# An antibody Fv against a Gracilibacillus thioredoxin

The target is a thiol reductase thioredoxin from Gracilibacillus, a member of a family of small proteins that carry out thiol-disulfide exchange.

Target sequence: MKLMLLKTKACPKCEVVYRFLSQMDVPFQVIDLVDQQEMAESYKVMSVPTTILLDNLNRELNRCIGVNPMELEEMVHIMKKGEESHV

The site is mostly helical. One stretch of the target supplies P12, K13, V16, R19, F20 and Q23, and another runs from P69 and M70 through the acidic E71, E73 and E74 to H77 and I78. Beside them lie the strand residues N62 and I65 and the loop residues V67 and N68.

Starting Fv: VH: EVQLVESGGSVVQPGRALRLSCAASGIASKRKQEYWVRQAPGKGLEWLGVIGRRSGLRYYADSVKGRFTISRDNSKNTLYLQMNSLRIEDTAVYYCAKTDPEQSDNGFGMNVWGQGTTVTVSS VL: QSVLTQPRSVSGSPGQSVTISCTGTSSVLSFPFLLSWYQQHPGKAPKFMIYDVSIRPSGVPDRFSGSKSGNTASLIISGLQAEDEADYYCSSYDPMSRYVFGGGTQLTVL

Co-folded model of the target and the binder:
């Protein structure tokens, strides 16, 4: 599974989510939508921050729009549980 | 337009168990986090716990951890609170609550509440 | 150990402005956009009044506003009306306790 944070620069809410995910001991990819504008269209991202959980085939499993720590924790839990049951 | 209705509150003796239900109806039946909150007579609001929509991940307040269990029946669109080993201090009005994205822009908080159900624990 | 501290009571006369404070610990401050306010009239469920520090849900009068400075959030009620007499709770996220409420503030009008 992959966890992606879609953000822009000069985004205070994005920095809150970045800091939160950095504390969760899980790998995540940061996508700057100015640098990779196609990602907003591909994933239908209409606001930042948006955090997306993808399966191994890059299909969306879940997303968190904005700052929601319990929803982010749920996504991280799904990712860690899937890693534990991976054989 | 989303409505929550709690039921199952009653008068019970200490040490007994009780199950509360929270039925949801309305357009936004797709739920994110779902919560239980209680309020003892003349006291403030106390968050009791949450269940995650997708993972079933549950968190509980220390005051009820190990005694209370949150569960959900998606086929009935119903949230449950199983309360075991009830104590006199568990006497309260119990609310279910949730976050409805249509009533709250991507914000964090409990924007939908039920009317509450009363639990009285007395000998 | 996360705690949200509110004054026990505040009062004001009709037409005045009042401020209800909510002071958090450093752990709560890690999430500066996760502060909400609830209004509760006697015998009623709480009503969601402010989220993300300062944003009003649809249907909340604009005389209710929110702000934050340092460790303290404020609910400001201008043009105070009799129906504003209620209990007010702040709430936020704490990494250890998850969701926390302040102790509540009783607002008396006149």
């Amino acid at each position: 599974m992959k966890l992606m944070l879609l953000k822009t620069k000069a985004c205070p809410k994005c920095e809150v989510v970045y800091r939160f995910l950095s504390q969760m001991d899980v790998p995540f990819q940061v996508i700057d939508l100015v640098d990779q504008q196609e990602m907003a269209e591909s994933y239908k991202v209409m606001s930042v921050p948006t955090t997306i959980l993808l399966d191994n085939l890059n299909r969306e499993l879940n997303r968190c729009i904005g700052v929601n720590p319990m929803e982010l924790e749920e996504m991280v839990h799904i990712m860690k549980k899937g890693e534990e049951s991976h054989v | 337009e989303v409505q929550l209705v709690e039921s199952g509150g009653s008068v019970v003796q200490p040490g007994r168990a009780l199950r509360l239900s929270c039925a949801a109806s309305g357009i936004a039946s797709k739920r994110k986090q779902e919560y239980w909150v209680r309020q003892a007579p003349g006291k403030g609001l106390e968050w009791l716990g949450v269940i995650g929509r997708r993972s079933g991940l549950r968190y509980y307040a220390d005051s009820v951890k190990g005694r209370f269990t949150i569960s959900r029946d998606n086929s009935k669109n119903t949230l449950y609170l199983q309360m075991n080993s009830l104590r006199i201090e568990d006497t309260a009005v119990y609310y279910c609550a949730k976050t409805d994205p249509e009533q709250s822009d991507n914000g964090f908080g409990m924007n939908v509440w039920g009317q509450g159900t009363t639990v009285t624990v007395s000998s | 150990q996360s705690v949200l501290t509110q004054p026990r009571s505040v009062s004001g006369s009709p037409g005045q402005s009042v401020t209800i404070s909510c002071t958090g610990t450093s752990s709560v401050l890690s999430f500066p956009f996760l502060l909400s306010w609830y209004q509760q009239h006697p015998g009623k469920a709480p009503k969601f009044m402010i989220y993300d520090v300062s944003i009003r849900p649809s249907g909340v009068p604009d005389r209710f506003s929110g702000s934050k400075s340092g460790n303290t959030a404020s609910l400001i009620i201008s043009g105070l009306q009799a129906e504003d007499e209620a209990d007010y709770y702040c709430s936020s996220y704490d990494p250890m306790s998850r969701y926390v409420f302040g102790g509540g503030t009783q607002l008396t009008v006149l």

Binder residues are labelled heavy or light and numbered sequentially along each chain. Each mutant is compared with the template, the best design so far. All structures and binding effects are computed, not measured, and may be mistaken.

## CDR-L3 and the heavy-chain loops

The first mutant carries light Y99->M, and predicted binding is unchanged. The tyrosine rests against target M70, whereas the methionine finds no lasting partner. Elsewhere, heavy Q33 gains a hydrogen bond to target E74 and a few nonpolar contacts are rearranged. This ring's contact with M70 appears dispensable.

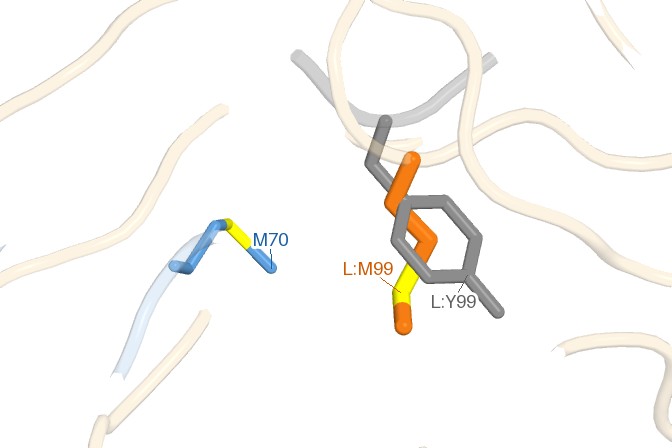
Light Y99->M near target M70, with the old side chain gray, the new one orange and target residues blue. The close-ups each come from a single predicted structure, whose polar contacts are dashed; the discussion ignores those that don't recur across predictions.

Heavy G56->R together with heavy L57->F leaves the prediction about level. The glycine only grazes target E74, while the arginine hydrogen-bonds to target N62. The phenylalanine exchanges the leucine's contact with target H77 for M70, E71 and E74. The binder also settles differently, and heavy S55 loses its backbone hydrogen bond to E74, so gains and losses may cancel.

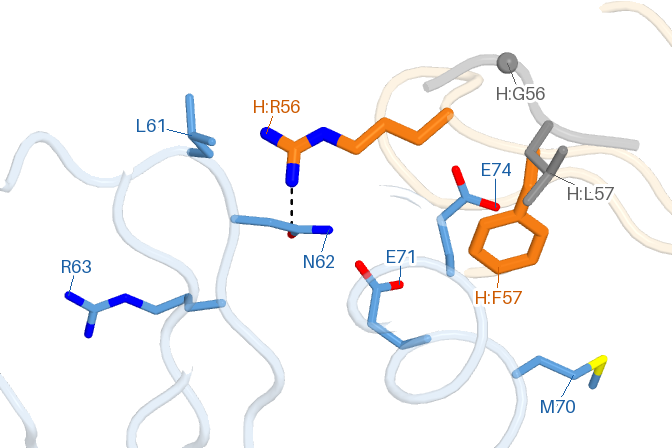
Heavy G56->R and L57->F near target N62, M70, E71 and E74, with the old binder laid onto the new pose.

With light Y93->V, the design is predicted to bind worse. The tyrosine lies against target P69 and M70 and hydrogen-bonds to E73. Valine is shorter and has no hydroxyl, but the mutant cannot be placed reliably on the target, so the cause is uncertain.

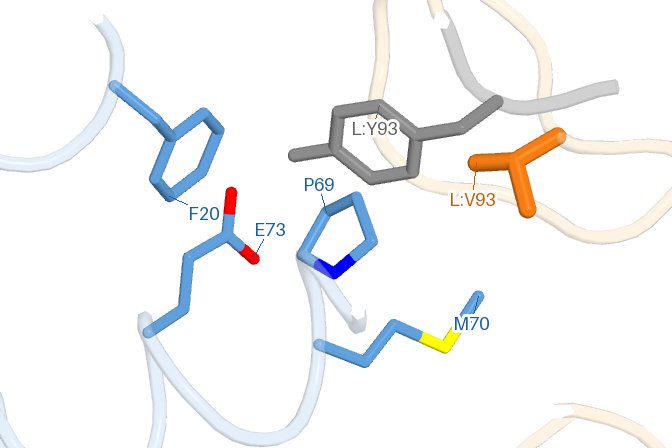
Light Y93->V near target F20, P69, M70 and E73.

Heavy N106->D makes no appreciable difference to predicted binding. The asparagine in CDR-H3 leans on target I65, and the similarly sized aspartate only brushes K13, I65 and G66. Its negative charge forms no salt bridge with the lysine. The starting design remains the template.

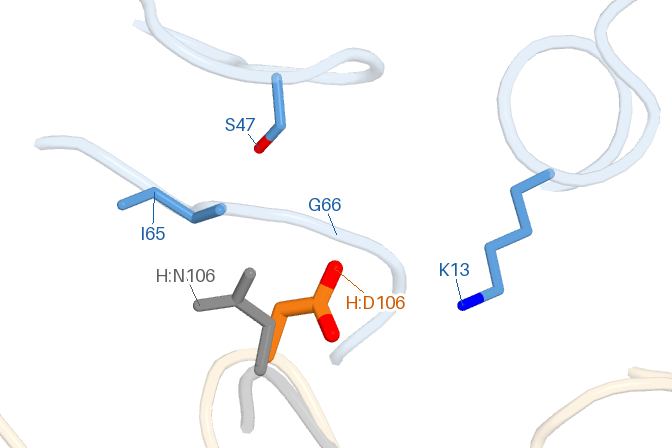
Heavy N106->D near target K13, S47, I65 and G66.

## Side chains facing target P69 and E73

The pair heavy Y59->K and light L34->N comes out behind in the prediction. In the template, the tyrosine donates a hydrogen bond to target E73 and the leucine covers target V67 and P69. Lysine could in principle pair with the glutamate, while asparagine is a polar substitute on a nonpolar patch. No dependable structure of the complex emerges, and the two effects cannot be separated.

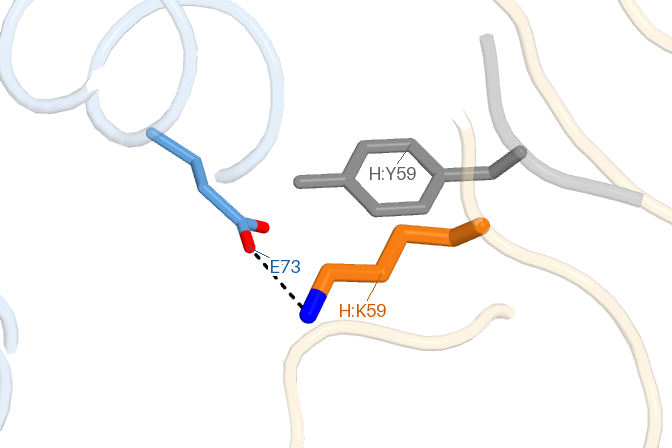
Heavy Y59->K beside target E73.

For light Y93->W, predicted binding holds steady. Tryptophan keeps the contacts with target P69 and M70 and touches E73 without the tyrosine's hydrogen bond. Heavy Y59 loses its bond to E73 as well. The position evidently has room for a larger ring.

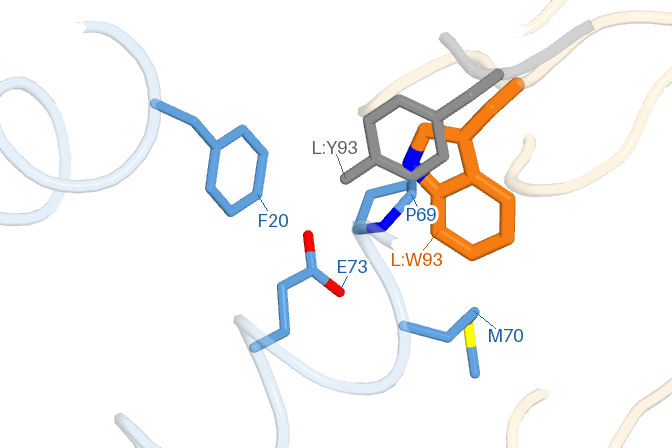
Light Y93->W near target F20, P69, M70 and E73.

Light L34->Y is inferior by the score. The leucine's fit against target V67 and P69 gives way to a complex too uncertain to interpret. Since this edit stands alone, it shows that the position matters, perhaps because the patch suits a compact aliphatic group better than a long ring with a polar tip.

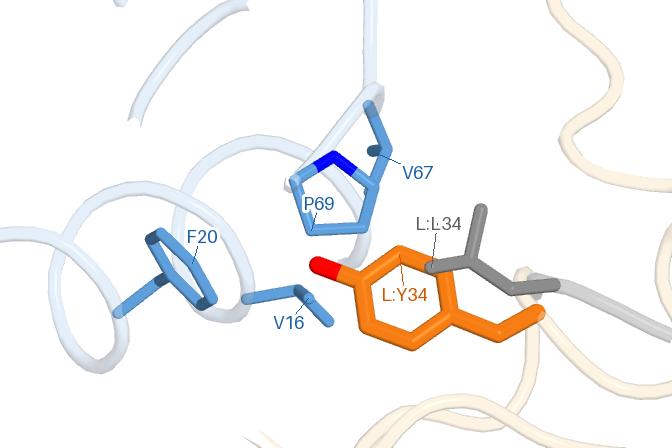
Light L34->Y near target V16, F20, V67 and P69.

Combining heavy L57->F with light Y93->I gives about the same predicted binding. The phenylalanine keeps target H77 and adds M70, E73 and E74, while the isoleucine retains only P69 of the tyrosine's partners. The binder moves, and heavy S55 loses its hydrogen bonds to E74 as heavy Q33 gains one. Again, a broader contact at heavy 57 comes with losses nearby, and the template stays as it is.

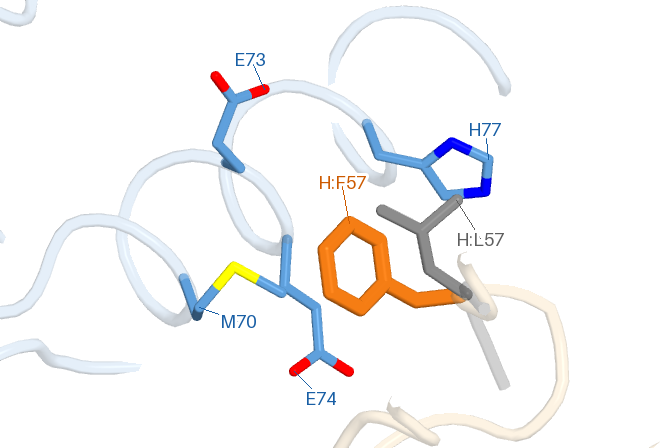
Heavy L57->F near target M70, E73, E74 and H77.

## The heavy chain near target N62 and M70

Next is heavy R54->L, with which predicted binding is improved. The arginine in CDR-H2 lies against target N62 without making a salt bridge. Leucine keeps that contact and adds target I78. The likely benefit is that a nonpolar side chain meets a nonpolar neighbour, with no unpaired charge to shield from water. This mutant becomes the template.

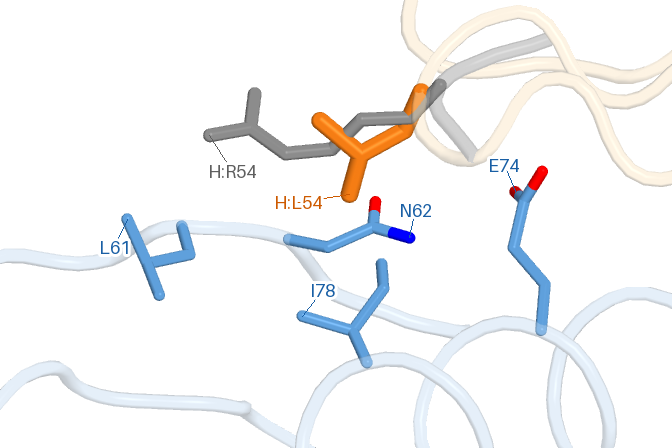
Heavy R54->L near target L61, N62, E74 and I78.

Heavy Y35->R scores about level with the new template. Both side chains merely skim target M70, and the arginine reaches none of the glutamates. A backbone hydrogen bond appears between heavy G107 and target N68, without evident benefit. The edit is not kept.

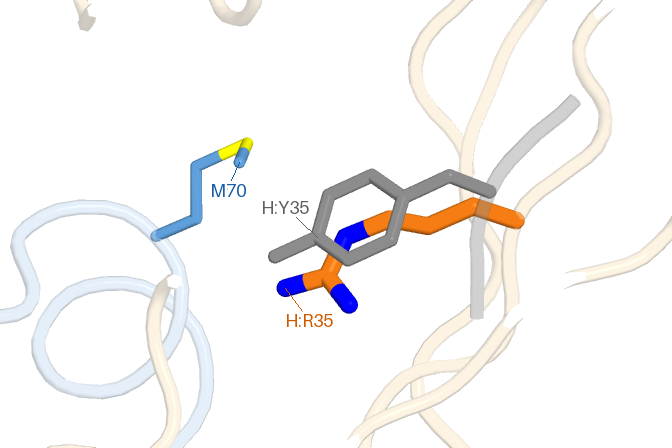
Heavy Y35->R beside target M70.

## The light chain around target F20 and P69

Light Y93->G leaves predicted binding unchanged. In this template the tyrosine touches target P69 and M70, and glycine gives up both. Heavy Q33 switches its hydrogen bond from the target M70 backbone to N68, and the heavy L54 backbone bonds to target E74, which may compensate. The ring is therefore not essential here, and the contacts do not explain why valine fares worse in the starting design.

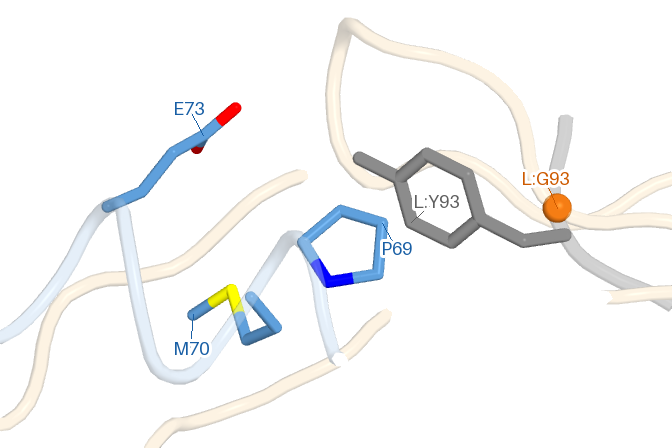
Light Y93->G near target P69, M70 and E73.

The mutant with light F31->Y is predicted to bind neither better nor worse. The phenylalanine contacts target F20 and P69. Tyrosine keeps F20, loses P69 and uses its hydroxyl to hydrogen-bond to target Q23. This looks like an even trade, and the phenylalanine stays.

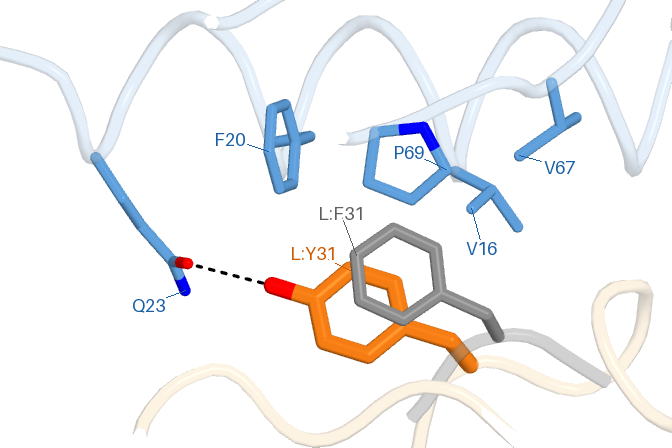
Light F31->Y near target V16, F20, Q23, V67 and P69.

With light P95->L, the design comes out ahead in the prediction. The proline in CDR-L3 has no persistent contact with the target, but leucine reaches the ring of target F20, plausibly burying more hydrophobic surface. Heavy Q33 and L54 also form hydrogen bonds to target N68 and E74, respectively. Those same bonds appear with light Y93->G without a gain, which points toward the F20 contact as the cause. The edit joins the template.

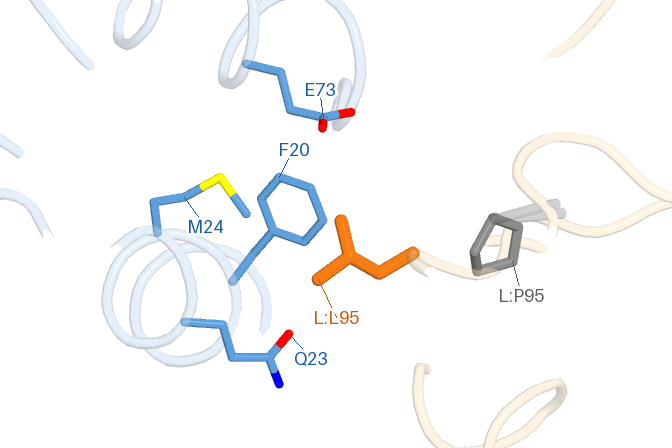
Light P95->L near target F20, Q23, M24 and E73.

## CDR-H2, CDR-H3 and their light-chain neighbours

When heavy F108->Y is paired with light L34->N, predicted binding is reduced. The phenylalanine sits against target P69, whereas the tyrosine makes only a glancing contact with N68. The asparagine loses the leucine's hold on target V67 and P69. Both edits add polarity and uncover the same nonpolar patch, a likely cause, though neither can be blamed alone. Every mutant that replaces light L34 has fallen behind.

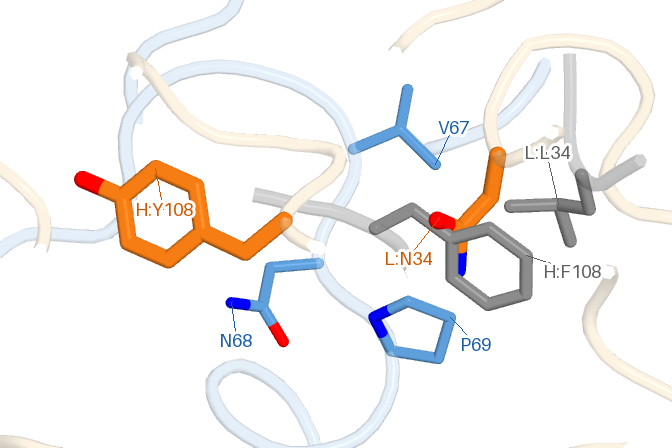
Heavy F108->Y and light L34->N near target V67, N68 and P69.

Heavy G52->S is predicted to bind worse. The glycine lies just within reach of target M70 and E74, and the serine only brushes E74. Around it, heavy L54 loses its backbone hydrogen bond to E74, heavy L57 leaves M70, and heavy Q33 loses its bond to target N68. Even a small side chain here may disturb how CDR-H2 sits on the helix.

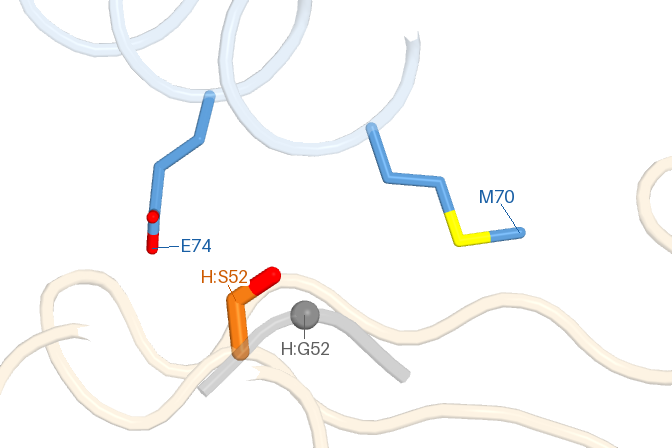
Heavy G52->S near target M70 and E74.

Heavy G52->Y with light R98->V falls far behind in the prediction. The tyrosine makes more contacts than glycine, lying against target M70 and E74 and hydrogen-bonding to E73. However, heavy V50 comes away from M70 and heavy L54 from E74, and the valine gives up the arginine's salt bridge with E73. Crowding at heavy 52 would agree with the serine result, but the lost charge pair may also contribute.

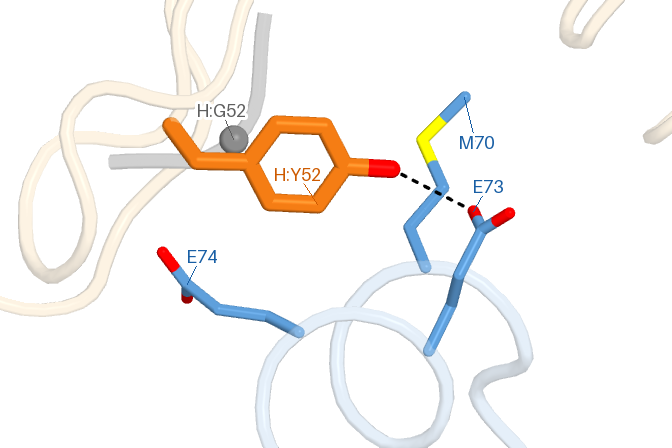
Heavy G52->Y near target M70, E73 and E74.

The combination of heavy R58->I and heavy N106->D is superior by the score. Neither arginine nor isoleucine at 58 stays in touch with the target, and the aspartate, like the asparagine, only skims target I65 and V67. Light L95 extends its contacts to target Q23 and E73, while heavy G107 loses a backbone hydrogen bond to N68. N106->D alone is neutral in the starting design, which hints at R58->I or the combination, but the edited residues' own contacts do not explain the gain. Both edits are carried forward.

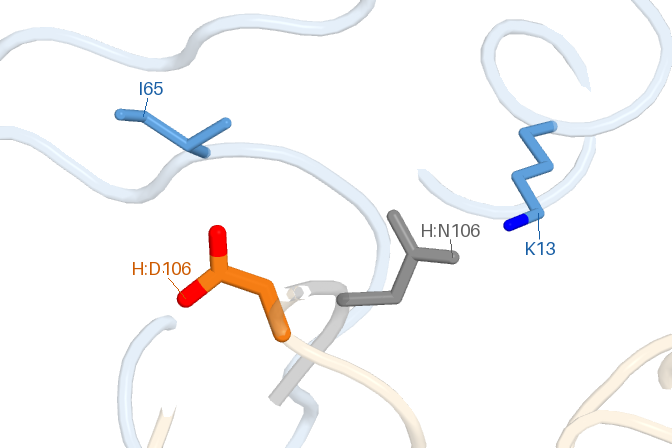
Heavy N106->D near target K13 and I65.

## The assembled interface

This last mutant is the best overall, carrying heavy R54->L, R58->I and N106->D and light P95->L. It is predicted to bind far better than the starting design, with moderate confidence in the modelled interface.

Final Fv: VH: EVQLVESGGSVVQPGRALRLSCAASGIASKRKQEYWVRQAPGKGLEWLGVIGRLSGLIYYADSVKGRFTISRDNSKNTLYLQMNSLRIEDTAVYYCAKTDPEQSDDGFGMNVWGQGTTVTVSS VL: QSVLTQPRSVSGSPGQSVTISCTGTSSVLSFPFLLSWYQQHPGKAPKFMIYDVSIRPSGVPDRFSGSKSGNTASLIISGLQAEDEADYYCSSYDLMSRYVFGGGTQLTVL

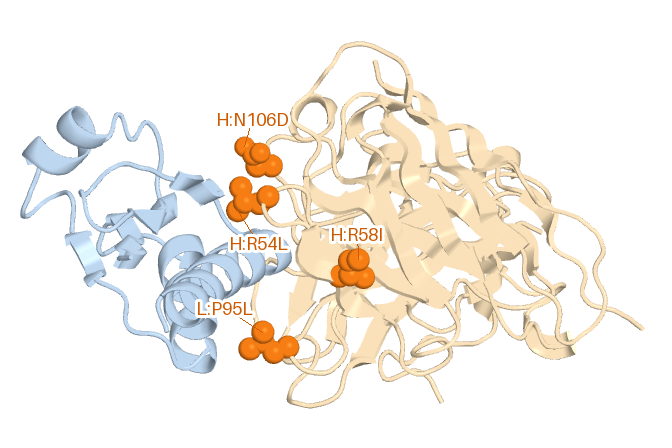
The final complex, with the target pale blue, the binder pale orange and side chains that differ from the start as orange spheres.

## What the target asks of a binder

The predictions favor nonpolar cover for the target's hydrophobic patches. Light L34 and heavy F108 meet target P69, with the leucine also covering V67, while light F31, P32 and F33 gather around target V16. Leucine is favored at light 95, reaching target F20, and at heavy 54, near target N62 and the helix bearing E74 and I78.

The target's charges have complementary partners in the final model. Heavy K32 pairs with target E71, light R98 with E73 and light D52 with K13. Heavy Y59 hydrogen-bonds to target E73, and the CDR-H2 backbone and heavy S55 to E74. None of these side chains is changed alone, so their individual worth is unknown.

The predictions argue against polar or bulky replacements for light L34 and against adding a side chain at heavy G52. Light 31 and 99 tolerate the alternatives tried, and light 93 accepts several, though valine fares poorly. Extra contacts bring no predicted gain here when they come with the loss of existing ones along the CDR-H2 loop.